The target is an Rrf2 family transcriptional regulator. Its binding site combines a helical face carrying R50, R51 and K58 with a neighbouring glycine-rich loop, from E66 to G70.

Target sequence: MNSEKCVGSHHPKWFGLALQALVILSKDSVKTCPSAELAVYIQSEATLLRRILATLVKGGILDTREGREGGYRLRRDPYSISLAEVYSVLQVSDPLCFGIKETTGTHSFGLEMKEIFCELTTEMDRSLIKLLERYTVGQIAERANGYRASSLAGT

The starting design was a helical minibinder of 81 residues: GLPPLSEDQRLEIAREGIRNGDAEDMYDRLIGRIPPEDTDEFIIAVNDMADDAERENPGSERMDRTSAEIRAALQRLRDAQ

Here is the predicted structure of the unmutated complex.
């Protein structure tokens, strides 16, 4: 139950694509944005992005509306959405963790090593989660969107 | 029984259903083969596909009807879980 991060079902690039979509959506959290428009901004395939967005809706991060005027929007304040939550919702695989654990055999030595690797990868995952908990979508969006005071002095 | 469909497999079936205007074929090929924990994500993604089809076919009564039938079939799939 508690060390299943290595077997996440999605490629790690899902995390990067999701964060970009969330930053774009944070500019106007009332109006929805179609997946096709997000895909153009991100330069990603709409099919892959659609899957990522659906996962974020299921995870309570996005809302969606159907129809020609539909699309996706943030369900919550961007400053309430930690990067740790995004990471967890996406269930991305960890290639290092997966690679380590799949090398062990079924004899006593391999079983002992698998237990050690489970402990190691659990600690690695906890450290990653702690790091990601320090950042929110809103904070990243500020940097990307230039909402700092100096941007107001420009044009 | 039949093994559960992978995410790519079930999305392709849905894409074909939208393209061919055959929501019943989509339903028949999907029923019982979507893991319950993935059903909501799947429905969201397919509704997104239907939205794109509607936007790409403005004013098309046929496409609007297809989309409505697809959404109804998706609800039937959810109810069967």
């Amino acid at each position: 139950m508690n060390s299943e991060k290595c077997v996440g079902s999605h490629h790690p690039k899902w995390f990067g694509l999701a964060l970009q979509a969330l930053v774009i959506l944070s500019k106007d959290s009332v109006k929805t944005c179609p997946s096709a428009e997000l895909a153009v901004y991100i330069q990603s395939e709409a099919t892959l992005l659609r899957r990522i967005l659906a996962t974020l809706v299921k995870g309570g991060i996005l809302d969606t509306r159907e129809g020609r005027e539909g699309g996706y929007r943030l369900r919550r304040d961007p400053y309430s959405i930690s990067l740790a939550e995004v990471y967890s919702v996406l269930q991305v695989s960890d290639p290092l963790c997966f690679g380590i654990k799949e090398t062990t055999g079924t004899h006593s030595f391999g079983l002992e090593m698998k237990e050690i690797f489970c402990e190691l990868t659990t600690e690695m995952d906890r450290s990653l989660i702690k790091l990601l908990e320090r950042y929110t979508v809103g904070q990243i969006a500020e940097r990307a969107n230039g909402y700092r005071a100096s941007s107001l002095a420009g044009t | 029984g039949l093994p559960p469909l992978s995410e790519d497999q079930r999305l392709e079936i849905a894409r074909e259903g939208i393209r061919n205007g055959d929501a019943e074929d989509m339903y028949d090929r999907l029923i019982g083969r979507i893991p319950p924990e993935d059903t909501d994500e799947f429905i969201i993604a397919v509704n997104d596909m239907a939205d794109d089809a509607e936007r790409e076919n403005p004013g098309s009564e046929r496409m609007d009807r297809t989309s409505a039938e697809i959404r109804a079939a998706l609800q039937r799939l959810r109810d069967a879980q």

All structures and effects described here come from computational prediction, and real binding may differ. Each variant mutated the binder and was compared with the parent, the best design up to that point.

## Variant 1: D48G and M49Y

The binder's D48 formed a salt bridge with target R50 and hydrogen-bonded to target S35 and Y72, while M49 lay against the same arginine. The model made this variant far less likely to bind and found no reliable pose. Glycine cannot make those side-chain bonds and tends to destabilize helices, though the bulky tyrosine may also have hurt.

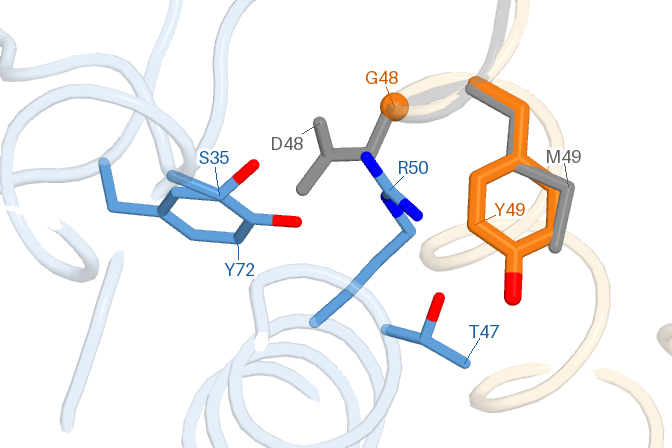
D48G and M49Y laid onto the parent's pose near target S35, R50 and Y72, with old side chains gray, new ones orange and target residues blue. The close-ups each come from a single predicted structure, whose polar contacts are dashed; the description keeps to bonds found in a majority of the models.

## Variant 2: E37D and E41R

In the parent, the backbone of E37 hydrogen-bonded to target K58, and E41 touched that lysine and bonded to target T55. Binding became much less likely by the model, with no dependable placement. An arginine facing the target's R51 and K58 was plausibly repelled.

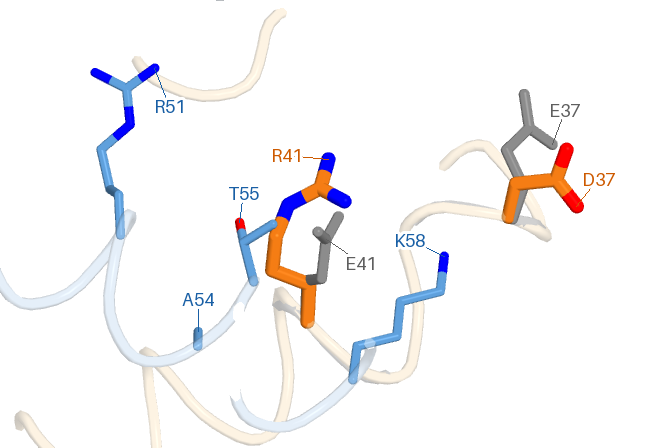
E41R and E37D overlaid on the parent's pose, with target R51, T55 and K58.

## Variant 3: D8E and N47E

Binder D8 paired with target R51, and N47 hydrogen-bonded to target E66. The predicted chance of binding fell sharply, and the pose became uncertain. D8E kept its charge, so I suspect N47E, which would set one acid against another.

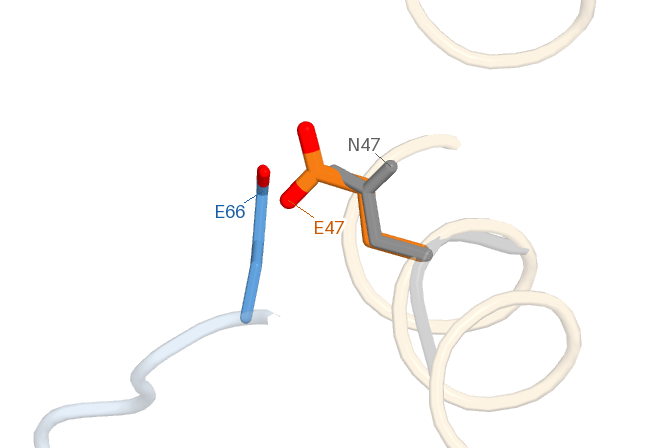
N47E superimposed on the parent's pose beside target E66.

## Variant 4: E7A and D48E

These mutations replaced E7, a salt-bridge partner of target R51, and lengthened the acid bound to target S35, R50 and Y72. The variant was less likely to bind, by the model, and could not be placed reliably. Glutamate may have overshot the partners that aspartate reached, although the lost E7 charge could have contributed.

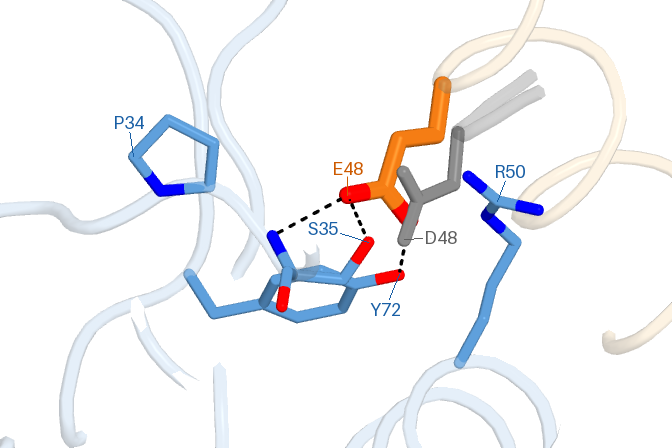
D48E among target P34, S35, R50 and Y72.

## Variant 5: E41K and D64T

Binder E41 sat against target T55 and K58, while D64 paired with target R68. The model judged binding far less likely and settled on no convincing pose. Both mutations removed acids facing basic residues, and the lysine probably added repulsion.

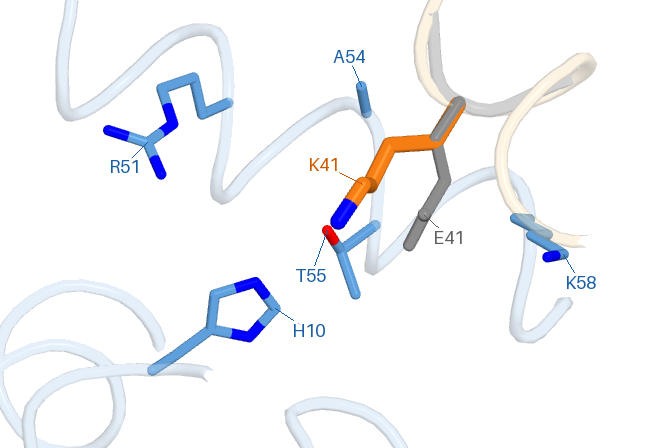
E41K laid onto the parent's pose near target R51, T55 and K58.

## Variant 6: R15A and D51N

The binder's R15 only grazed target T47. D51 rested on target E66 and G67, hydrogen-bonding to the glycine's backbone. This variant was more likely to bind, by the model, and became the parent.

N51 bonded to the backbone of both target R65 and G67, while A15 made no lasting contact. Unlike a carboxylate, an amide can donate hydrogen bonds, and it carries no charge to oppose the target's E66. That may explain the gain, though removing R15 near a basic surface could also have helped.

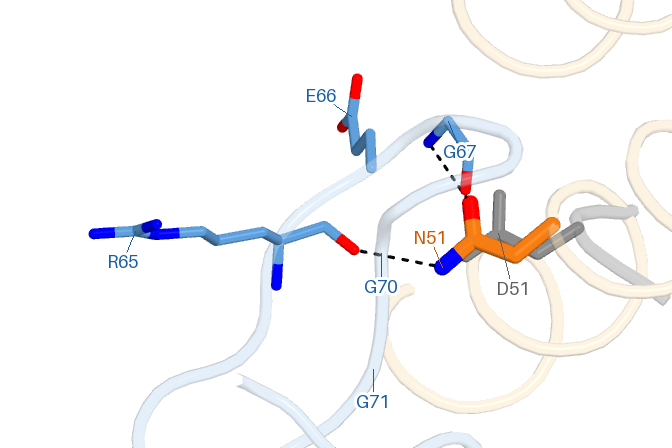
D51N beside target R65, E66 and G67.

## Variant 7: A45V and L77I

Binder A45 touched target R50, whereas L77 had no persistent contact. The modelled likelihood of binding rose, and both mutations were carried forward.

V45 still lay against target R50, and I77 stayed off the interface. Elsewhere, binder L11 lost contact with target R51, and E41 lost its hydrogen bond to target T55. Valine may cover the arginine's aliphatic stem better, but the contacts offered no clear explanation.

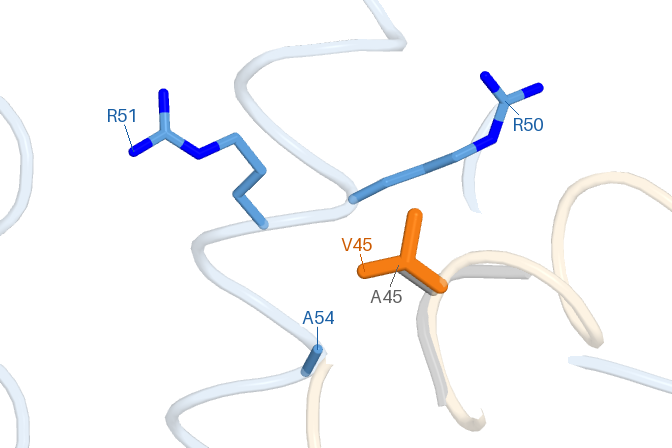
A45V next to target R50, R51 and A54.

## Variant 8: M49L and N51E

M49 rested on target R50, and N51 held the backbone of target R65 and G67. By the model, the pair left the binder much less likely to bind.

L49 kept its contact, but E51 lost the bond to target R65, and binder N47 let go of target E66. A longer side chain returning negative charge to this loop seems the likelier cause.

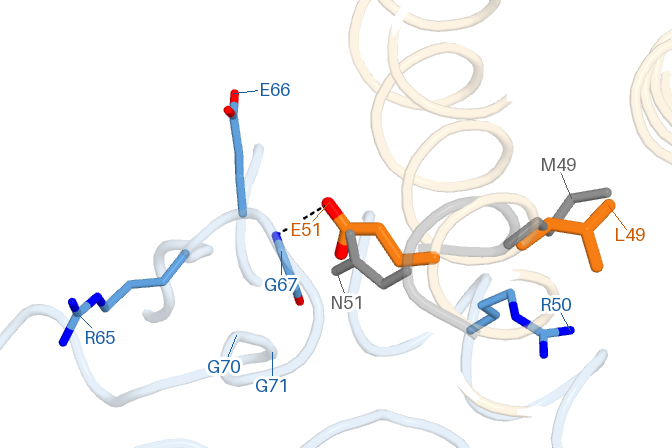
N51E and M49L with target R50, R65, E66 and G67.

## Variant 9: N51Q and E54K

Alongside N51 and its backbone bonds, binder E54 lay on target G67 and R68, bonding to the arginine through its own backbone. Predicted binding was far less likely.

Both new residues merely brushed the loop, and binder N47 and R55 lost hydrogen bonds to it. Glutamine may have been too long, and lysine may have been repelled by target R68.

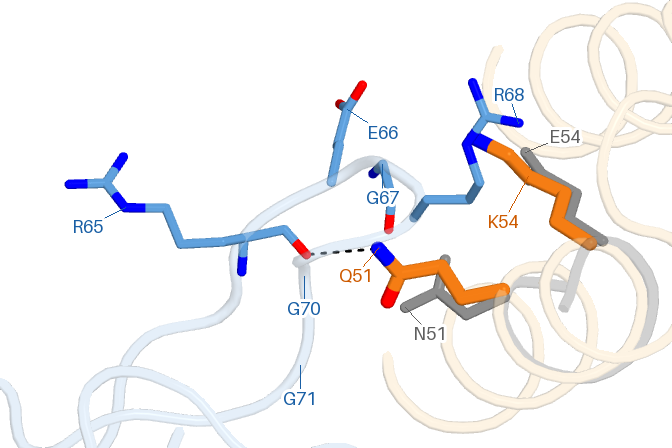
N51Q and E54K along target R65, E66, G67 and R68.

## Variant 10: D48E and E54A

Here the acid serving target S35, R50 and Y72 was lengthened, and the one on target G67 and R68 was trimmed. The model rated the variant much less likely to bind, with no trustworthy pose. D48E had now accompanied an uncertain pose twice, suggesting that charge alone was insufficient there.

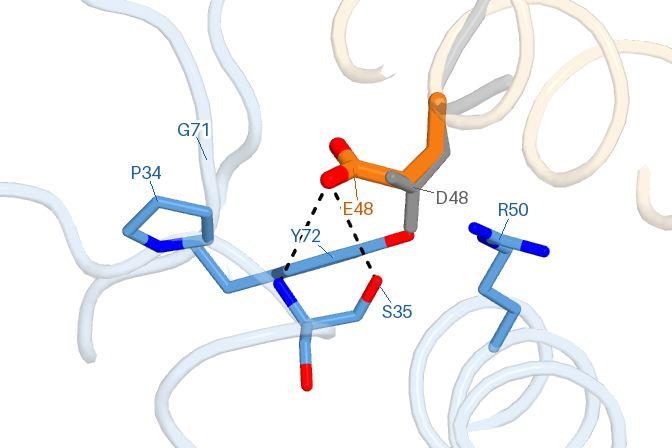
D48E with target S35, R50 and Y72.

## Variant 11: E41K and D48P

In this parent E41 barely reached target A54, T55 and K58, while D48 retained its polar network. The computed prospect of binding dropped steeply, and no pose was well defined. Proline would erase that network and disrupt the helix, and the lysine again faced basic residues.

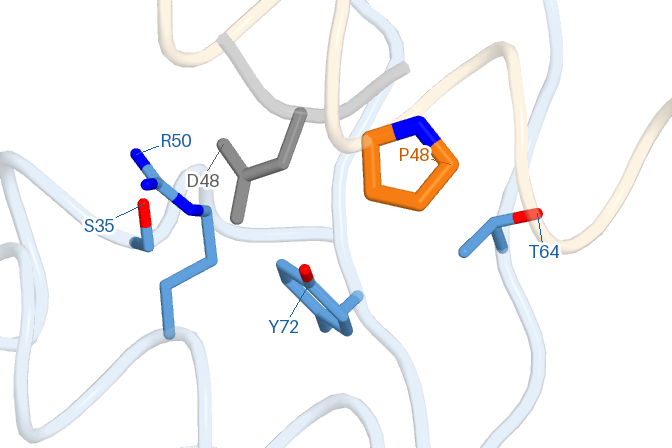
D48P near target S35, R50 and Y72.

## Variant 12: E41D and E54A

Both mutations shortened acids: E41, loosely near target K58, and E54, on target G67 and R68. Binding was far less likely according to the model.

Yet D41 gained a salt bridge with target K58, and binder A54 kept the backbone bond to target R68, losing only the G67 contact. Less cover and less negative charge at the loop may have mattered, but the contacts hardly explained so large a drop.

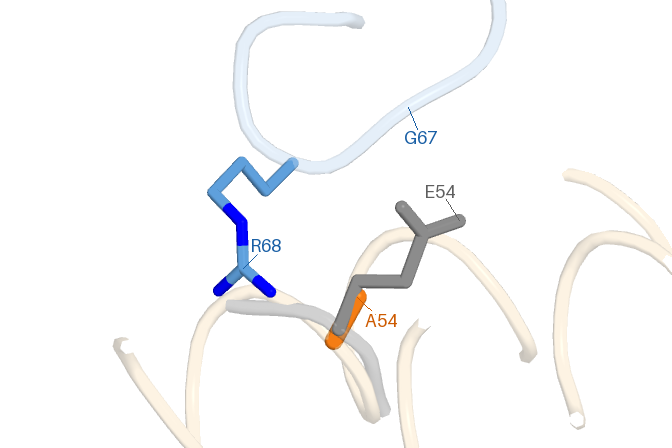
E54A beside target G67 and R68.

## Variant 13: E7L and R55Y

Binder E7 paired with target R51, while R55 touched target P34 and bonded to the backbone of target R68 and G70. The model found this variant much less likely to bind.

L7 still rested on target R51, whose salt bridge passed to binder E41. Y55 only skimmed target E37 and R68, so losing the arginine's backbone bonds was probably the greater cost.

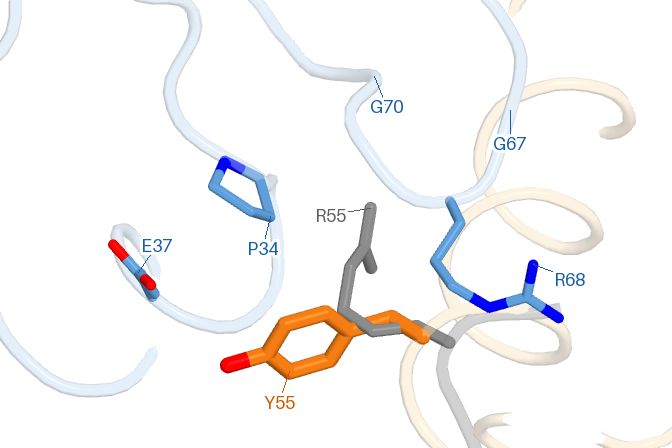
R55Y near target P34, E37, R68 and G70.

## Variant 14: E41Q and R55L

This pair neutralized E41, at the fringe of target T55 and K58, and replaced R55, which gripped the loop backbone. The outcome was a design less likely to bind, by the model.

Q41 hydrogen-bonded to target T55 and the backbone of target R51, and binder E54 and S60 added bonds to target R68. L55 kept only the contact with target P34. The new bonds apparently did not compensate for the lost arginine bonds or the lost acid.

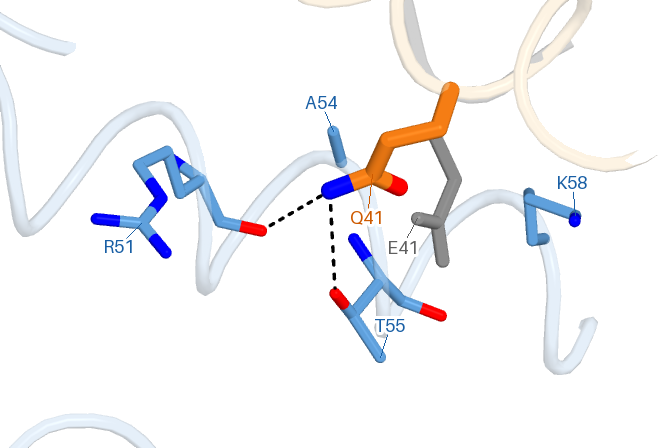
E41Q with target R51, A54, T55 and K58.

## Variant 15: D48F and E54D

D48 again linked target S35, R50 and Y72, and E54 covered target G67 and R68. Modelled binding became far less likely, without a credible pose. Phenylalanine offers neither charge nor hydrogen bonds, which probably mattered more than the shorter acid.

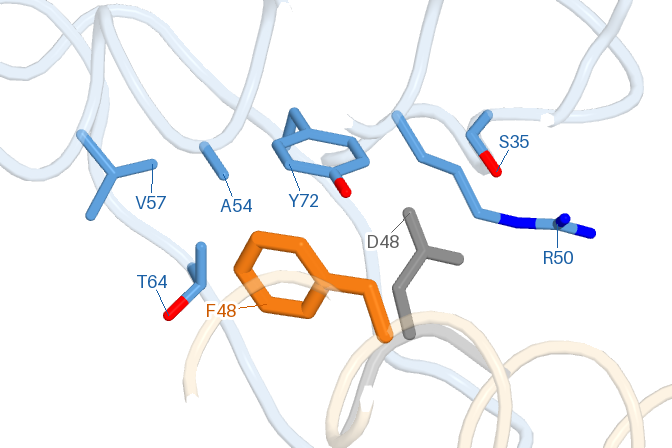
D48F among target S35, R50, V57 and Y72.

## Variant 16: E7W and N47R

The binder's E7 was salt-bridged to target R51, and N47 hydrogen-bonded to target E66. With these mutations the model considered binding more likely, and both were kept.

R47 formed a salt bridge with target E66. W7 lay against target R51, which now paired with binder E41. Charge complementarity and tryptophan's broad surface against an arginine are both plausible contributors, and neither was tested alone.

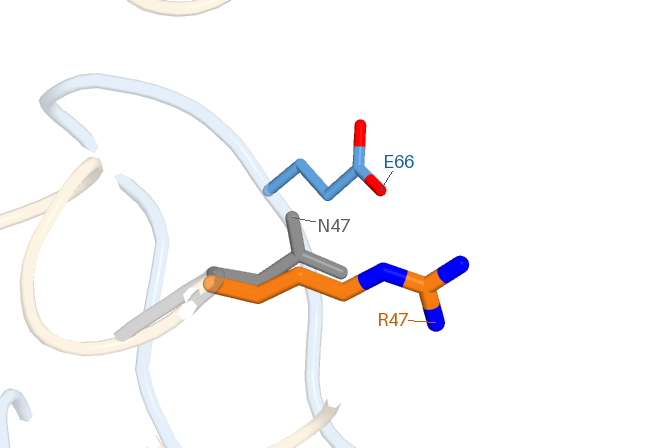
N47R beside target E66.

## What this target wants

The best design was variant 16, carrying E7W, R15A, A45V, N47R, D51N and L77I. It was far more likely to bind than the start, by the model, and its interface was confidently predicted.

Final sequence: GLPPLSWDQRLEIAAEGIRNGDAEDMYDRLIGRIPPEDTDEFIIVVRDMANDAERENPGSERMDRTSAEIRAALQRIRDAQ

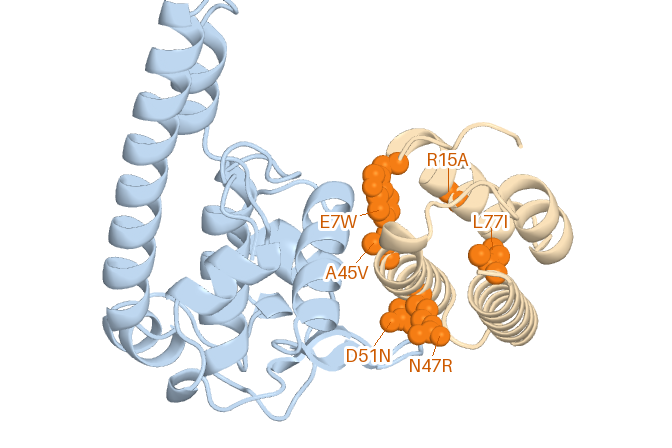
The final complex, with the target pale blue, the binder pale orange and mutated side chains as orange spheres.

Mutations came in pairs, so individual preferences remain inferences. The predictions favor a short acid at binder position 48, reaching target S35, R50 and Y72, as every variant that replaced it lost a reliable pose. Around it, binder D52 also paired with target R50, V45 and M49 covered that arginine, and I44 lay on target A54 and V57. Facing target R51, the predictions favor glutamate at 41 and accept tryptophan at 7.

At the loop, they favor asparagine at 51 and arginine at 55 for backbone hydrogen bonds, arginines at 47 and 71 against target E66, and acids at 54 and 64 near target R68. They argue against positive charge at 41, an acid at 47, longer side chains at 51, trimming 54, and replacing R55 with leucine or tyrosine.